Reshaping a nanobody against a Fis family transcriptional regulator

A tryptophan on a beta strand marks the site considered here on the target, a Fis family transcriptional regulator from Lacimicrobium. In the starting nanobody, the long CDR3 loop lies along this strand and reaches the neighboring helices, while CDR2 rests against one of them. Every structure and binding effect below is a model prediction, and experiments might show something different.

Target sequence: MNRNHKKTEASLVKALTLACEEIKSWEVGFSWLTHTVDYPHFPQSLVITCVFETDENVQTMINTSQDIRLRAEITSQLKRAQLLLQNPQQHIALDSEQSCHREHQGNWRKRLEGG

Starting nanobody: QVQLQESGGGLVQAGGSLRLSCAASGNTFDISTMGWYRQAPGKERELVASITILGLAYYADSVKGRFTISRDNAKNTVYLQMNSLKPEDTAVYYCAALLSGRFVAASSSPSLWDYWGQGTQVTVSS

Computed backbone of the complex, before any changes:
């Protein structure tokens, strides 16, 4: 990872930490978020995964349009960090501990690597 | 393989301070983020603090302002300075390390962390 990639990672981490703290305050079953990135293919390779406790938490986010609010919060924090994405909605995924338990026996590393 | 070894735990009176250390050894080249989790009896393991290789730190709300995480990249060691300790800080404290290419914010799943220490007991008496 070169010096420019390290600067980009620091900006991502700061932005996503702030977004994470804001979304936690909504008390909507949100647990944590993470990102994965292949820096030679940044920004297209960036994926931000927002993890909720249950499948129902995710469905409620969608049914009450709070998924739109969540995507806007993350996009705003990235923009403040000078990380502008052409199609931010394609970079942000909602998932759950319940789905990971069911499909990958709780192994998030495997799930996030495309398993 | 990476091995993590915690030290610095013990018994302390409320209001006191402790400094935990975690040294990483082995193939440490790709370690990007290190952090501390804690687990009290009967409770789930929770993230306390984490710090990236560039020094960006995250703290759980329950410890903000009292705990400070730092790292010495040359020694592959992370530290947790714990001040103004309360009885509710009593737990086994675990060091964790994450390989490059990932960031974990907030109370994340332990399954994302690649390596774990064996834990060190911190007991805060009233």
């Amino acid at each position: 990872m070169n010096r420019n990639h390290k600067k980009t990672e620091a900006s991502l981490v700061k932005a996503l930490t702030l977004a994470c703290e804001e979304i936690k305050s909504w008390e909507v079953g949100f647990s944590w978020l993470t990102h994965t990135v292949d820096y030679p293919h940044f920004p297209q390779s960036l994926v931000i995964t927002c993890v909720f406790e249950t499948d129902e938490n995710v469905q409620t986010m969608i049914n009450t349009s709070q998924d739109i609010r969540l995507r806007a919060e993350i996009t705003s924090q990235l923009k403040r960090a000078q990380l502008l994405l052409q199609n931010p909605q394609q970079h942000i995924a909602l998932d759950s501990e319940q789905s990971c338990h069911r499909e990958h026996q709780g192994n998030w590393r495997k799930r996030l690597e495309g398993g | 393989q990476v091995q993590l070894q915690e030290s610095g735990g013990g018994l302390v009176q409320a209001g006191g301070s402790l400094r935990l250390s975690c040294a990483a050894s082995g193939n440490t080249f790709d370690i990007s983020t290190m952090g501390w989790y804690r687990q009290a009896p009967g409770k789930e393991r929770e993230l306390v603090a984490s710090i990236t290789i560039l020094g960006l730190a995250y703290y759980a709300d329950s410890v903000k302002g009292r705990f400070t995480i730092s790292r010495d990249n040359a020694k592959n060691t992370v530290y947790l300075q714990m001040n103004s300790l309360k009885p509710e800080d009593t737990a086994v404290y675990y060091c964790a390390a994450l390989l490059s290419g990932r960031f974990v914010a907030a109370s994340s799943s332990p399954s994302l962390w690649d390596y774990w220490g064996q834990g060190t007991q911190v007991t805060v008496s009233s």

Residues are numbered sequentially along each chain, not by an antibody scheme. Each step makes one substitution in the best design so far and is compared with that design.

The first step is Ser108→Tyr in CDR3, where the serine rests against target Trp32. Predicted binding is essentially unchanged, so serine stays. The tyrosine keeps that contact and both touches and hydrogen-bonds to target Lys24, but these additions bring no net gain.

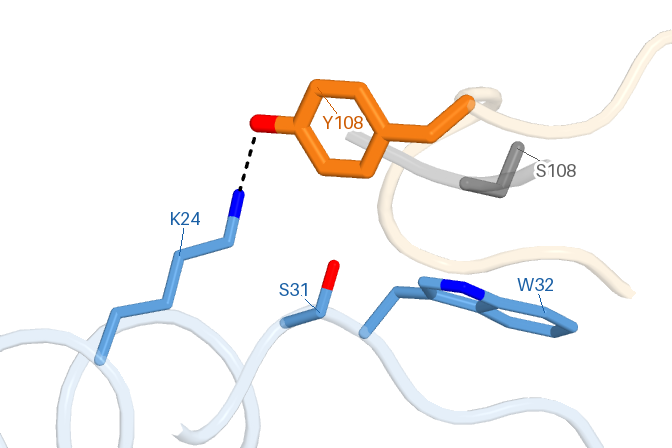
Ser108→Tyr, with the old side chain in gray, the new one in orange, and target Lys24, Ser31 and Trp32 in blue. Throughout, dashed lines are the polar contacts of just the one model drawn; only those that persist from model to model count as bonds in the text.

Asp114→Ala changes a CDR3 residue that forms a salt bridge with target Arg109. The substitution is expected to hurt and is dropped. The variant cannot be placed reliably on the target, but loss of the charge pair is the likely cause.

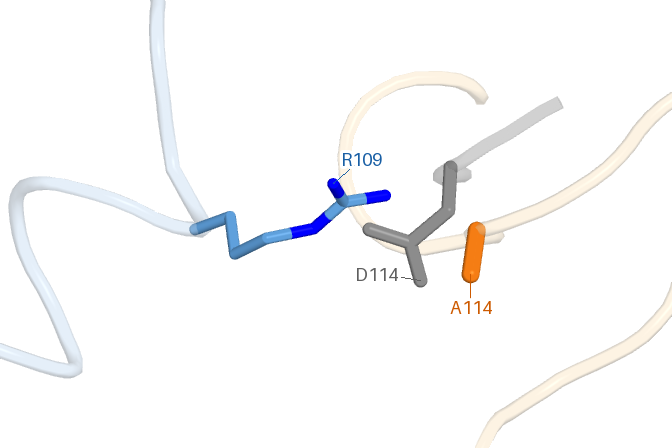
Asp114→Ala beside target Arg109.

Ala106→Gly removes a CDR3 methyl group that lies against target Lys24. The modelled interface improves, and the glycine is carried forward. It only grazes target Cys20, Ser31 and Trp32, but new backbone-to-backbone hydrogen bonds join binder Phe103 to target His35 and binder Ser107 to target Ser31. Without the methyl, the loop probably settles closer to the strand.

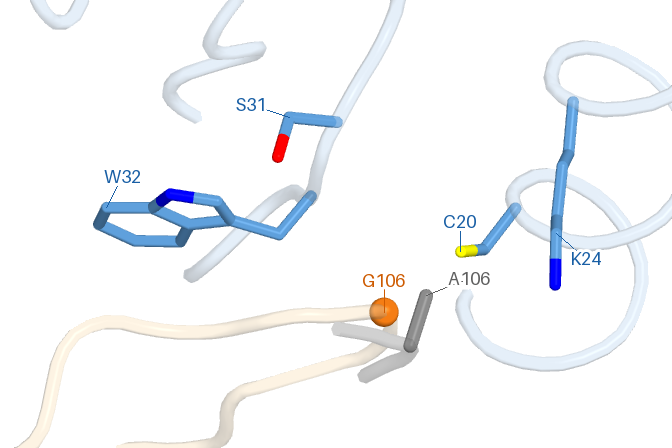
Ala106→Gly with target Cys20, Lys24, Ser31 and Trp32.

Gly101→Ala alters a CDR3 residue whose backbone hydrogen-bonds to target Glu9 and the backbone of target Val37. The change is computed to be neutral, and glycine remains. Alanine trades those bonds for packing against target Val37 and Tyr39, apparently an even exchange.

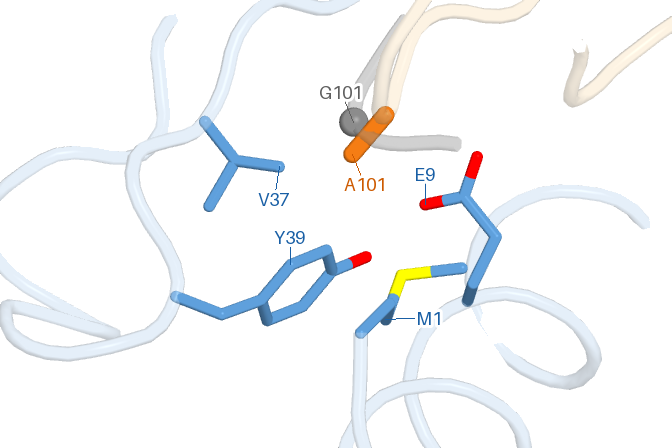
Gly101→Ala with target Met1, Glu9, Val37 and Tyr39.

Val104→Tyr replaces a CDR3 side chain in faint contact with target Leu33 and Thr34. It is computed to be unfavorable, so valine is kept. No dependable structure emerges to explain this, though the ring may be too bulky for a loop running so near the strand.

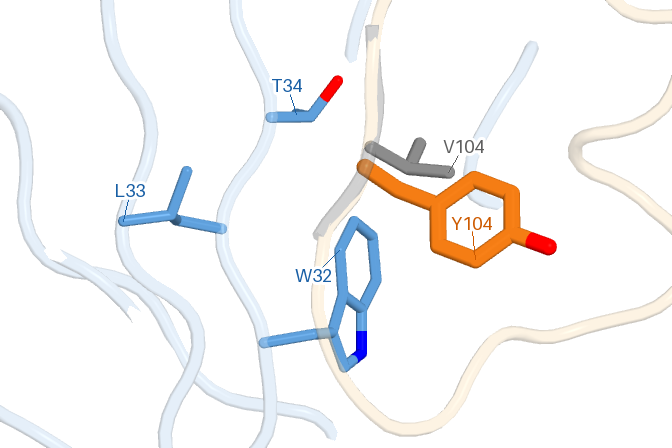
Val104→Tyr with target Trp32, Leu33 and Thr34.

Ser108→Gly returns to the serine lying against target Trp32. The modelled interface improves greatly, and this becomes the best design so far. The glycine backbone hydrogen-bonds to Trp32, and binder Ser107 gains a hydrogen bond to target Ser31. Since tyrosine's extra contacts achieved nothing here, the benefit probably comes from a backbone shape that glycine adopts more easily.

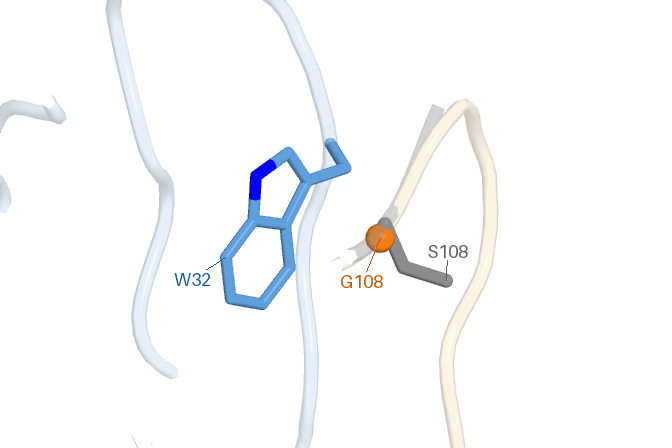
Ser108→Gly beside target Trp32.

Gly108→Asp puts a charged side chain on the residue whose backbone now bonds to target Trp32. It is expected to hurt severely and is discarded. The model gives no trustworthy arrangement of the complex. Aspartate may restrict the backbone, and its charge may be costly to shield from water beside the tryptophan.

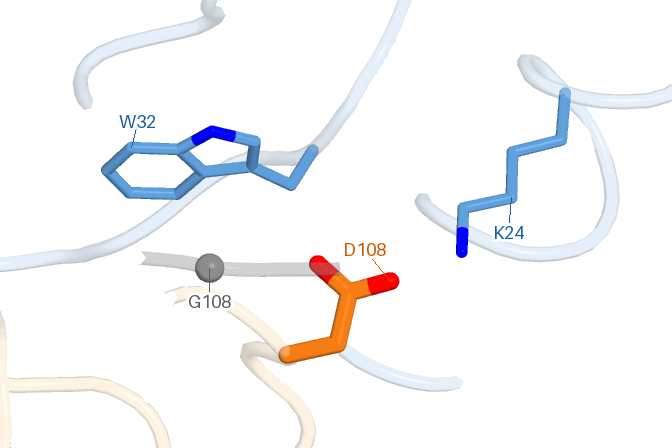
Gly108→Asp with target Lys24 and Trp32.

Gly106→Lys replaces the glycine that skims target Cys20, Ser31 and Trp32. The modelled interface deteriorates sharply, and glycine stays. The lysine lies against target Lys24 and Trp32 and hydrogen-bonds to the Ser31 backbone, but binder Ser107 loses its bond to Ser31 and binder Ser109 loses its packing with Trp32. The long side chain seems to displace the loop, and the positive charge of nearby Lys24 may add to the cost.

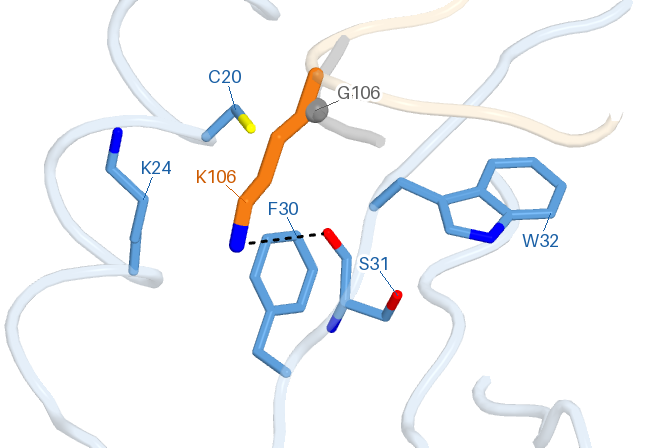
Gly106→Lys with target Cys20, Lys24, Phe30, Ser31 and Trp32.

Phe103→Gly removes a CDR3 ring that contacts target Val13, Leu16 and His35, from a residue whose backbone hydrogen-bonds to target Thr34 and His35. The substitution is computed to be favorable and is adopted. Both backbone bonds survive, and binder Arg102 now rests against target Arg109, although binder Ser107 gives up its bond to target Ser31. The contacts do not fully explain the gain, but they suggest that backbone pairing matters more here than burying the ring.

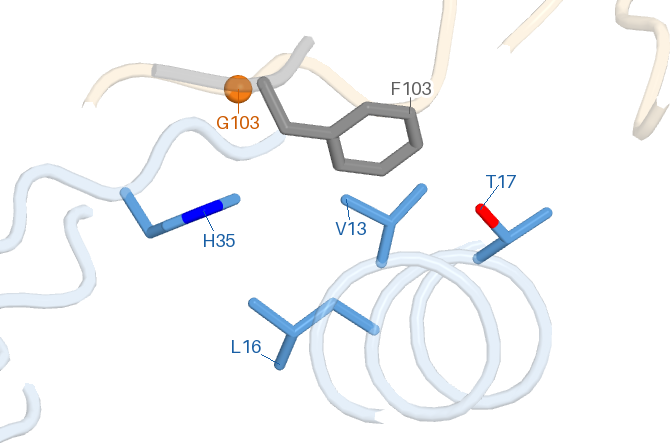
Phe103→Gly with target Val13, Leu16, Thr17 and His35.

Gly106→Val places a branched hydrophobic group where glycine lightly brushes target Cys20, Ser31 and Trp32. It is computed to be strongly unfavorable and is not kept. Valine packs against target Thr17 and Cys20, but binder Ser100, Arg102 and Ala105 lose their respective contacts with target Glu9, Thr36 and Cys20. Local packing appears to come at the expense of the surrounding loop.

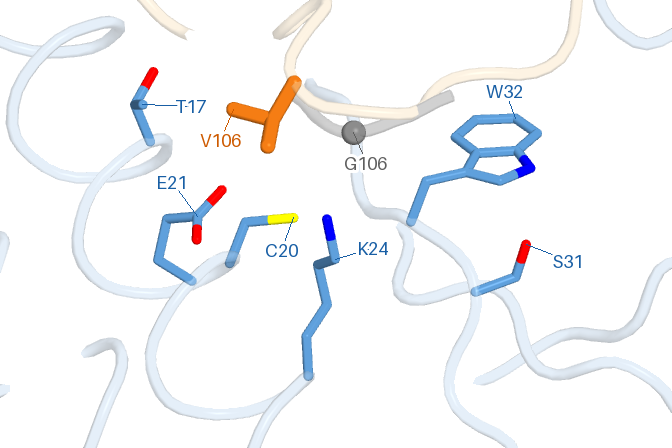
Gly106→Val with target Thr17, Cys20, Glu21, Lys24, Ser31 and Trp32.

Gly106→Ile exchanges the same lightly touching glycine for a somewhat longer side chain. This is expected to hurt badly, and glycine again remains. Isoleucine meets target Thr17 and Cys20 and costs the same contacts as valine, despite new packing of binder Ser100 against target Glu9 and binder Val104 against target Leu16. Alanine, lysine, valine and isoleucine all trail glycine, which suggests that the loop fits best with no side chain here.

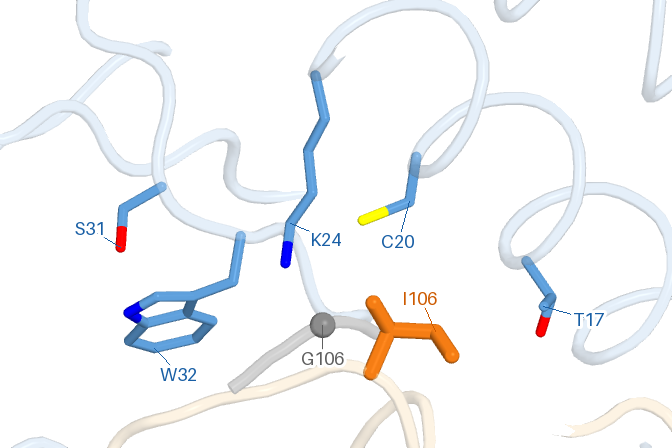
Gly106→Ile with target Thr17, Cys20, Lys24, Ser31 and Trp32.

In CDR2, Tyr58→Arg replaces a ring that by now only just reaches target Lys24. The modelled interface deteriorates, so tyrosine is retained. Arginine contacts target Thr17 and forms a salt bridge with target Glu21, and CDR3 gains some contacts too. However, binder Phe29 comes away from target Lys6, and binder Ser100 loses its hydrogen bond to target Glu9. The new charge pair may require a shift that costs more than it returns.

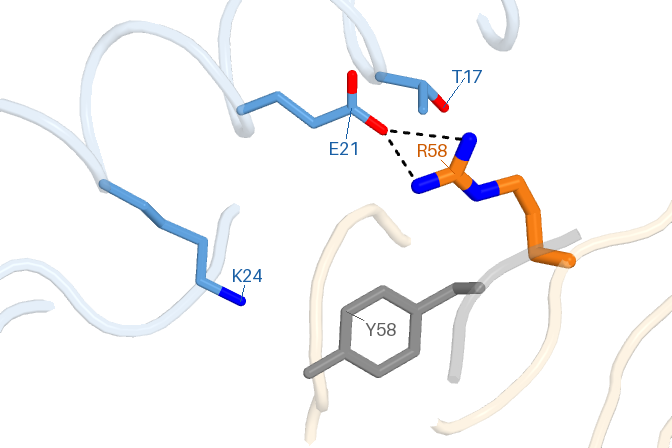
Tyr58→Arg with target Thr17, Glu21 and Lys24.

Leu54→Tyr changes a CDR2 residue that sits against target Ala10. It is expected to help and joins the best design so far. Tyrosine covers target Glu9 and Ala10 and hydrogen-bonds to Glu9 and the backbone of target Lys6. Binder Leu56 takes over from binder Thr52 against target Val13, while binder Phe29 loses contacts with target Met1 and Lys6. A ring with a polar tip probably suits this partly charged helix face better than a purely aliphatic group.

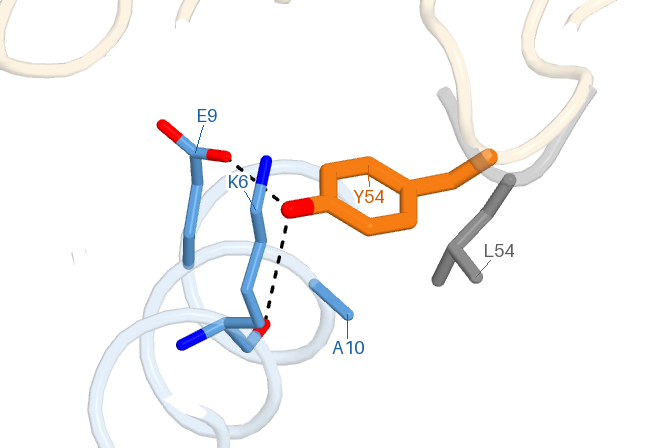
Leu54→Tyr with target Lys6, Glu9 and Ala10.

Ser107→Asp alters a CDR3 residue in marginal contact with target Ser31 and Trp32. The modelled interface is no better or worse, and serine stays. The aspartate merely grazes Trp32, so its charge seems to find no partner.

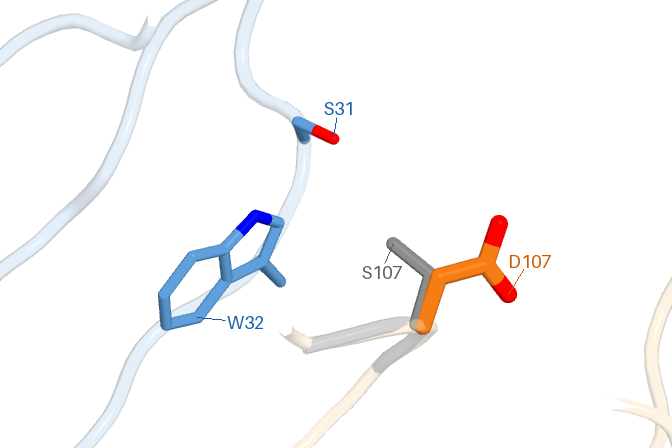
Ser107→Asp with target Ser31 and Trp32.

Tyr54→Asn shortens the side chain that engages target Lys6, Glu9 and Ala10. Predicted binding holds level, and tyrosine is kept. Asparagine touches Ala10 and hydrogen-bonds to its backbone, while binder Phe29 regains contact with the target's amino-terminal end. Together these may make up for the missing ring.

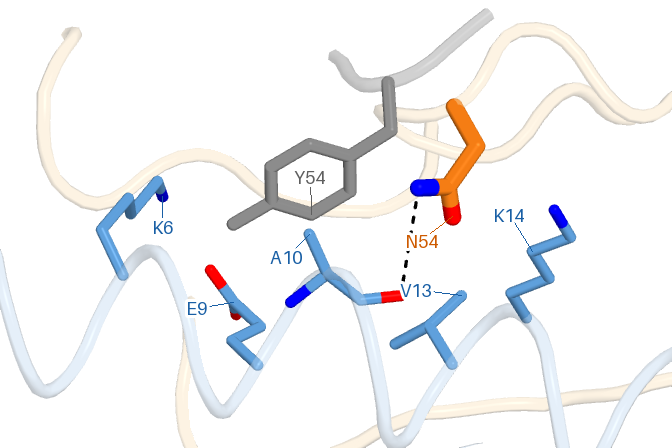
Tyr54→Asn with target Lys6, Glu9, Ala10, Val13 and Lys14.

Tyr54→Trp enlarges the same side chain, which lies over target Glu9 and Ala10 and bonds to Lys6 and Glu9. The computed effect is neutral, leaving tyrosine in place. Tryptophan lacks the hydrogen bonds but extends the packing to target Val13. Broader packing and hydrogen bonding thus appear to be alternative ways of improving on leucine here.

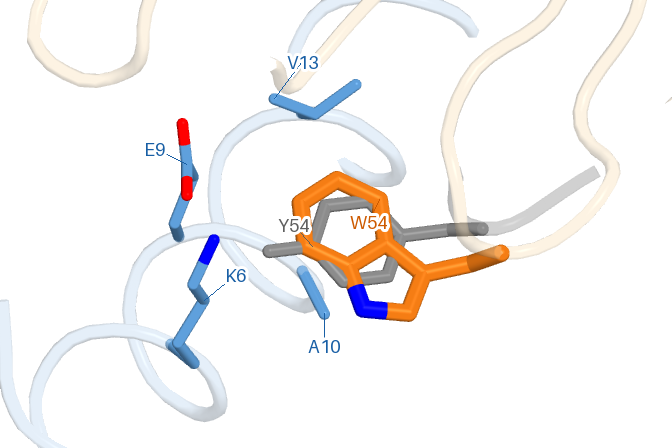
Tyr54→Trp with target Lys6, Glu9, Ala10 and Val13.

Leu56→Gln changes a CDR2 residue resting on target Val13 and Lys14. It is expected to make little difference, and leucine remains. Glutamine lies against target Val13 and Thr17, and binder Thr52 recovers its contact with Val13, so a strictly hydrophobic side chain seems unnecessary.

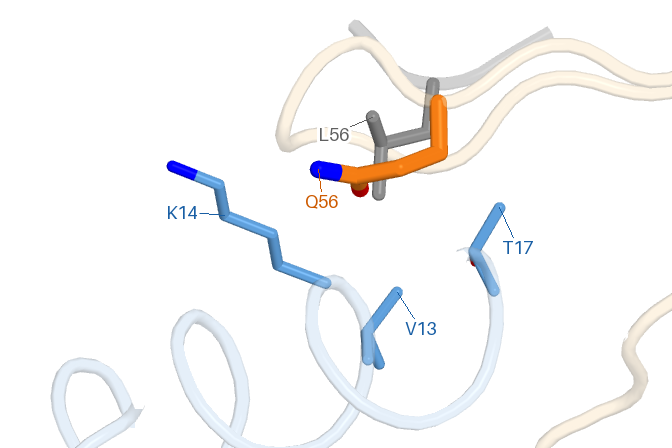
Leu56→Gln with target Val13, Lys14 and Thr17.

Arg102→Leu replaces a CDR3 residue that touches target Thr36 and forms a salt bridge with target Glu113, close to the like charge of target Arg109. The substitution is computed to be neutral and is not adopted. Leucine packs against Thr36 and Arg109, and binder Ser111 loses a backbone hydrogen bond to Arg109. Removing an attraction and a repulsion together plausibly leaves the balance unchanged.

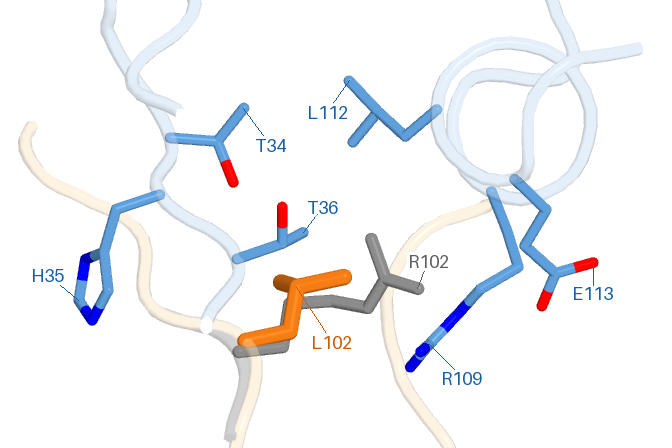
Arg102→Leu with target Thr34, His35, Thr36, Arg109, Leu112 and Glu113.

The best design overall carries Leu54→Tyr/Phe103→Gly/Ala106→Gly/Ser108→Gly. Its interface is modelled with confidence and is computed to be far more favorable than that of the starting nanobody.

Final sequence: QVQLQESGGGLVQAGGSLRLSCAASGNTFDISTMGWYRQAPGKERELVASITIYGLAYYADSVKGRFTISRDNAKNTVYLQMNSLKPEDTAVYYCAALLSGRGVAGSGSPSLWDYWGQGTQVTVSS

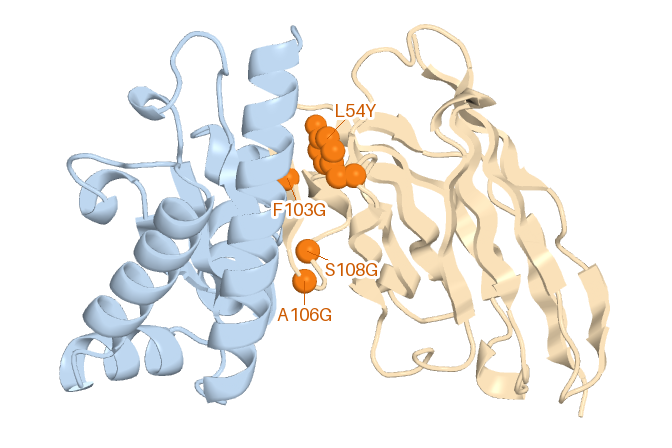
The final complex, with the target in pale blue, the binder in pale orange, and the side chains that differ from the start as orange spheres.

Against this target, the predictions favor a CDR3 that lays its backbone along the stretch from target Trp32 to Val37. Binder Gly101, Gly103, Ala105 and Gly108 supply the hydrogen bonds, and glycine is preferred at binder positions 103, 106 and 108. Farther along the loop, binder Ser109 and Leu112 cover target Trp32 and Trp108, binder Ser111 bonds to target Trp108 and Arg109, and the acidic binder Asp114 pairs with Arg109. In CDR2, position 54 does best with an aromatic or hydrogen-bonding side chain against the helix around target Ala10. Binder positions 56, 101, 102 and 107 each tolerate the one alternative tried.

The predictions disfavor a side chain at binder position 106, aspartate at 108, tyrosine at 104, arginine at 58 and removal of the acid at 114. On this surface, an added side-chain contact is expected to help only if it leaves the close fit of CDR3 intact.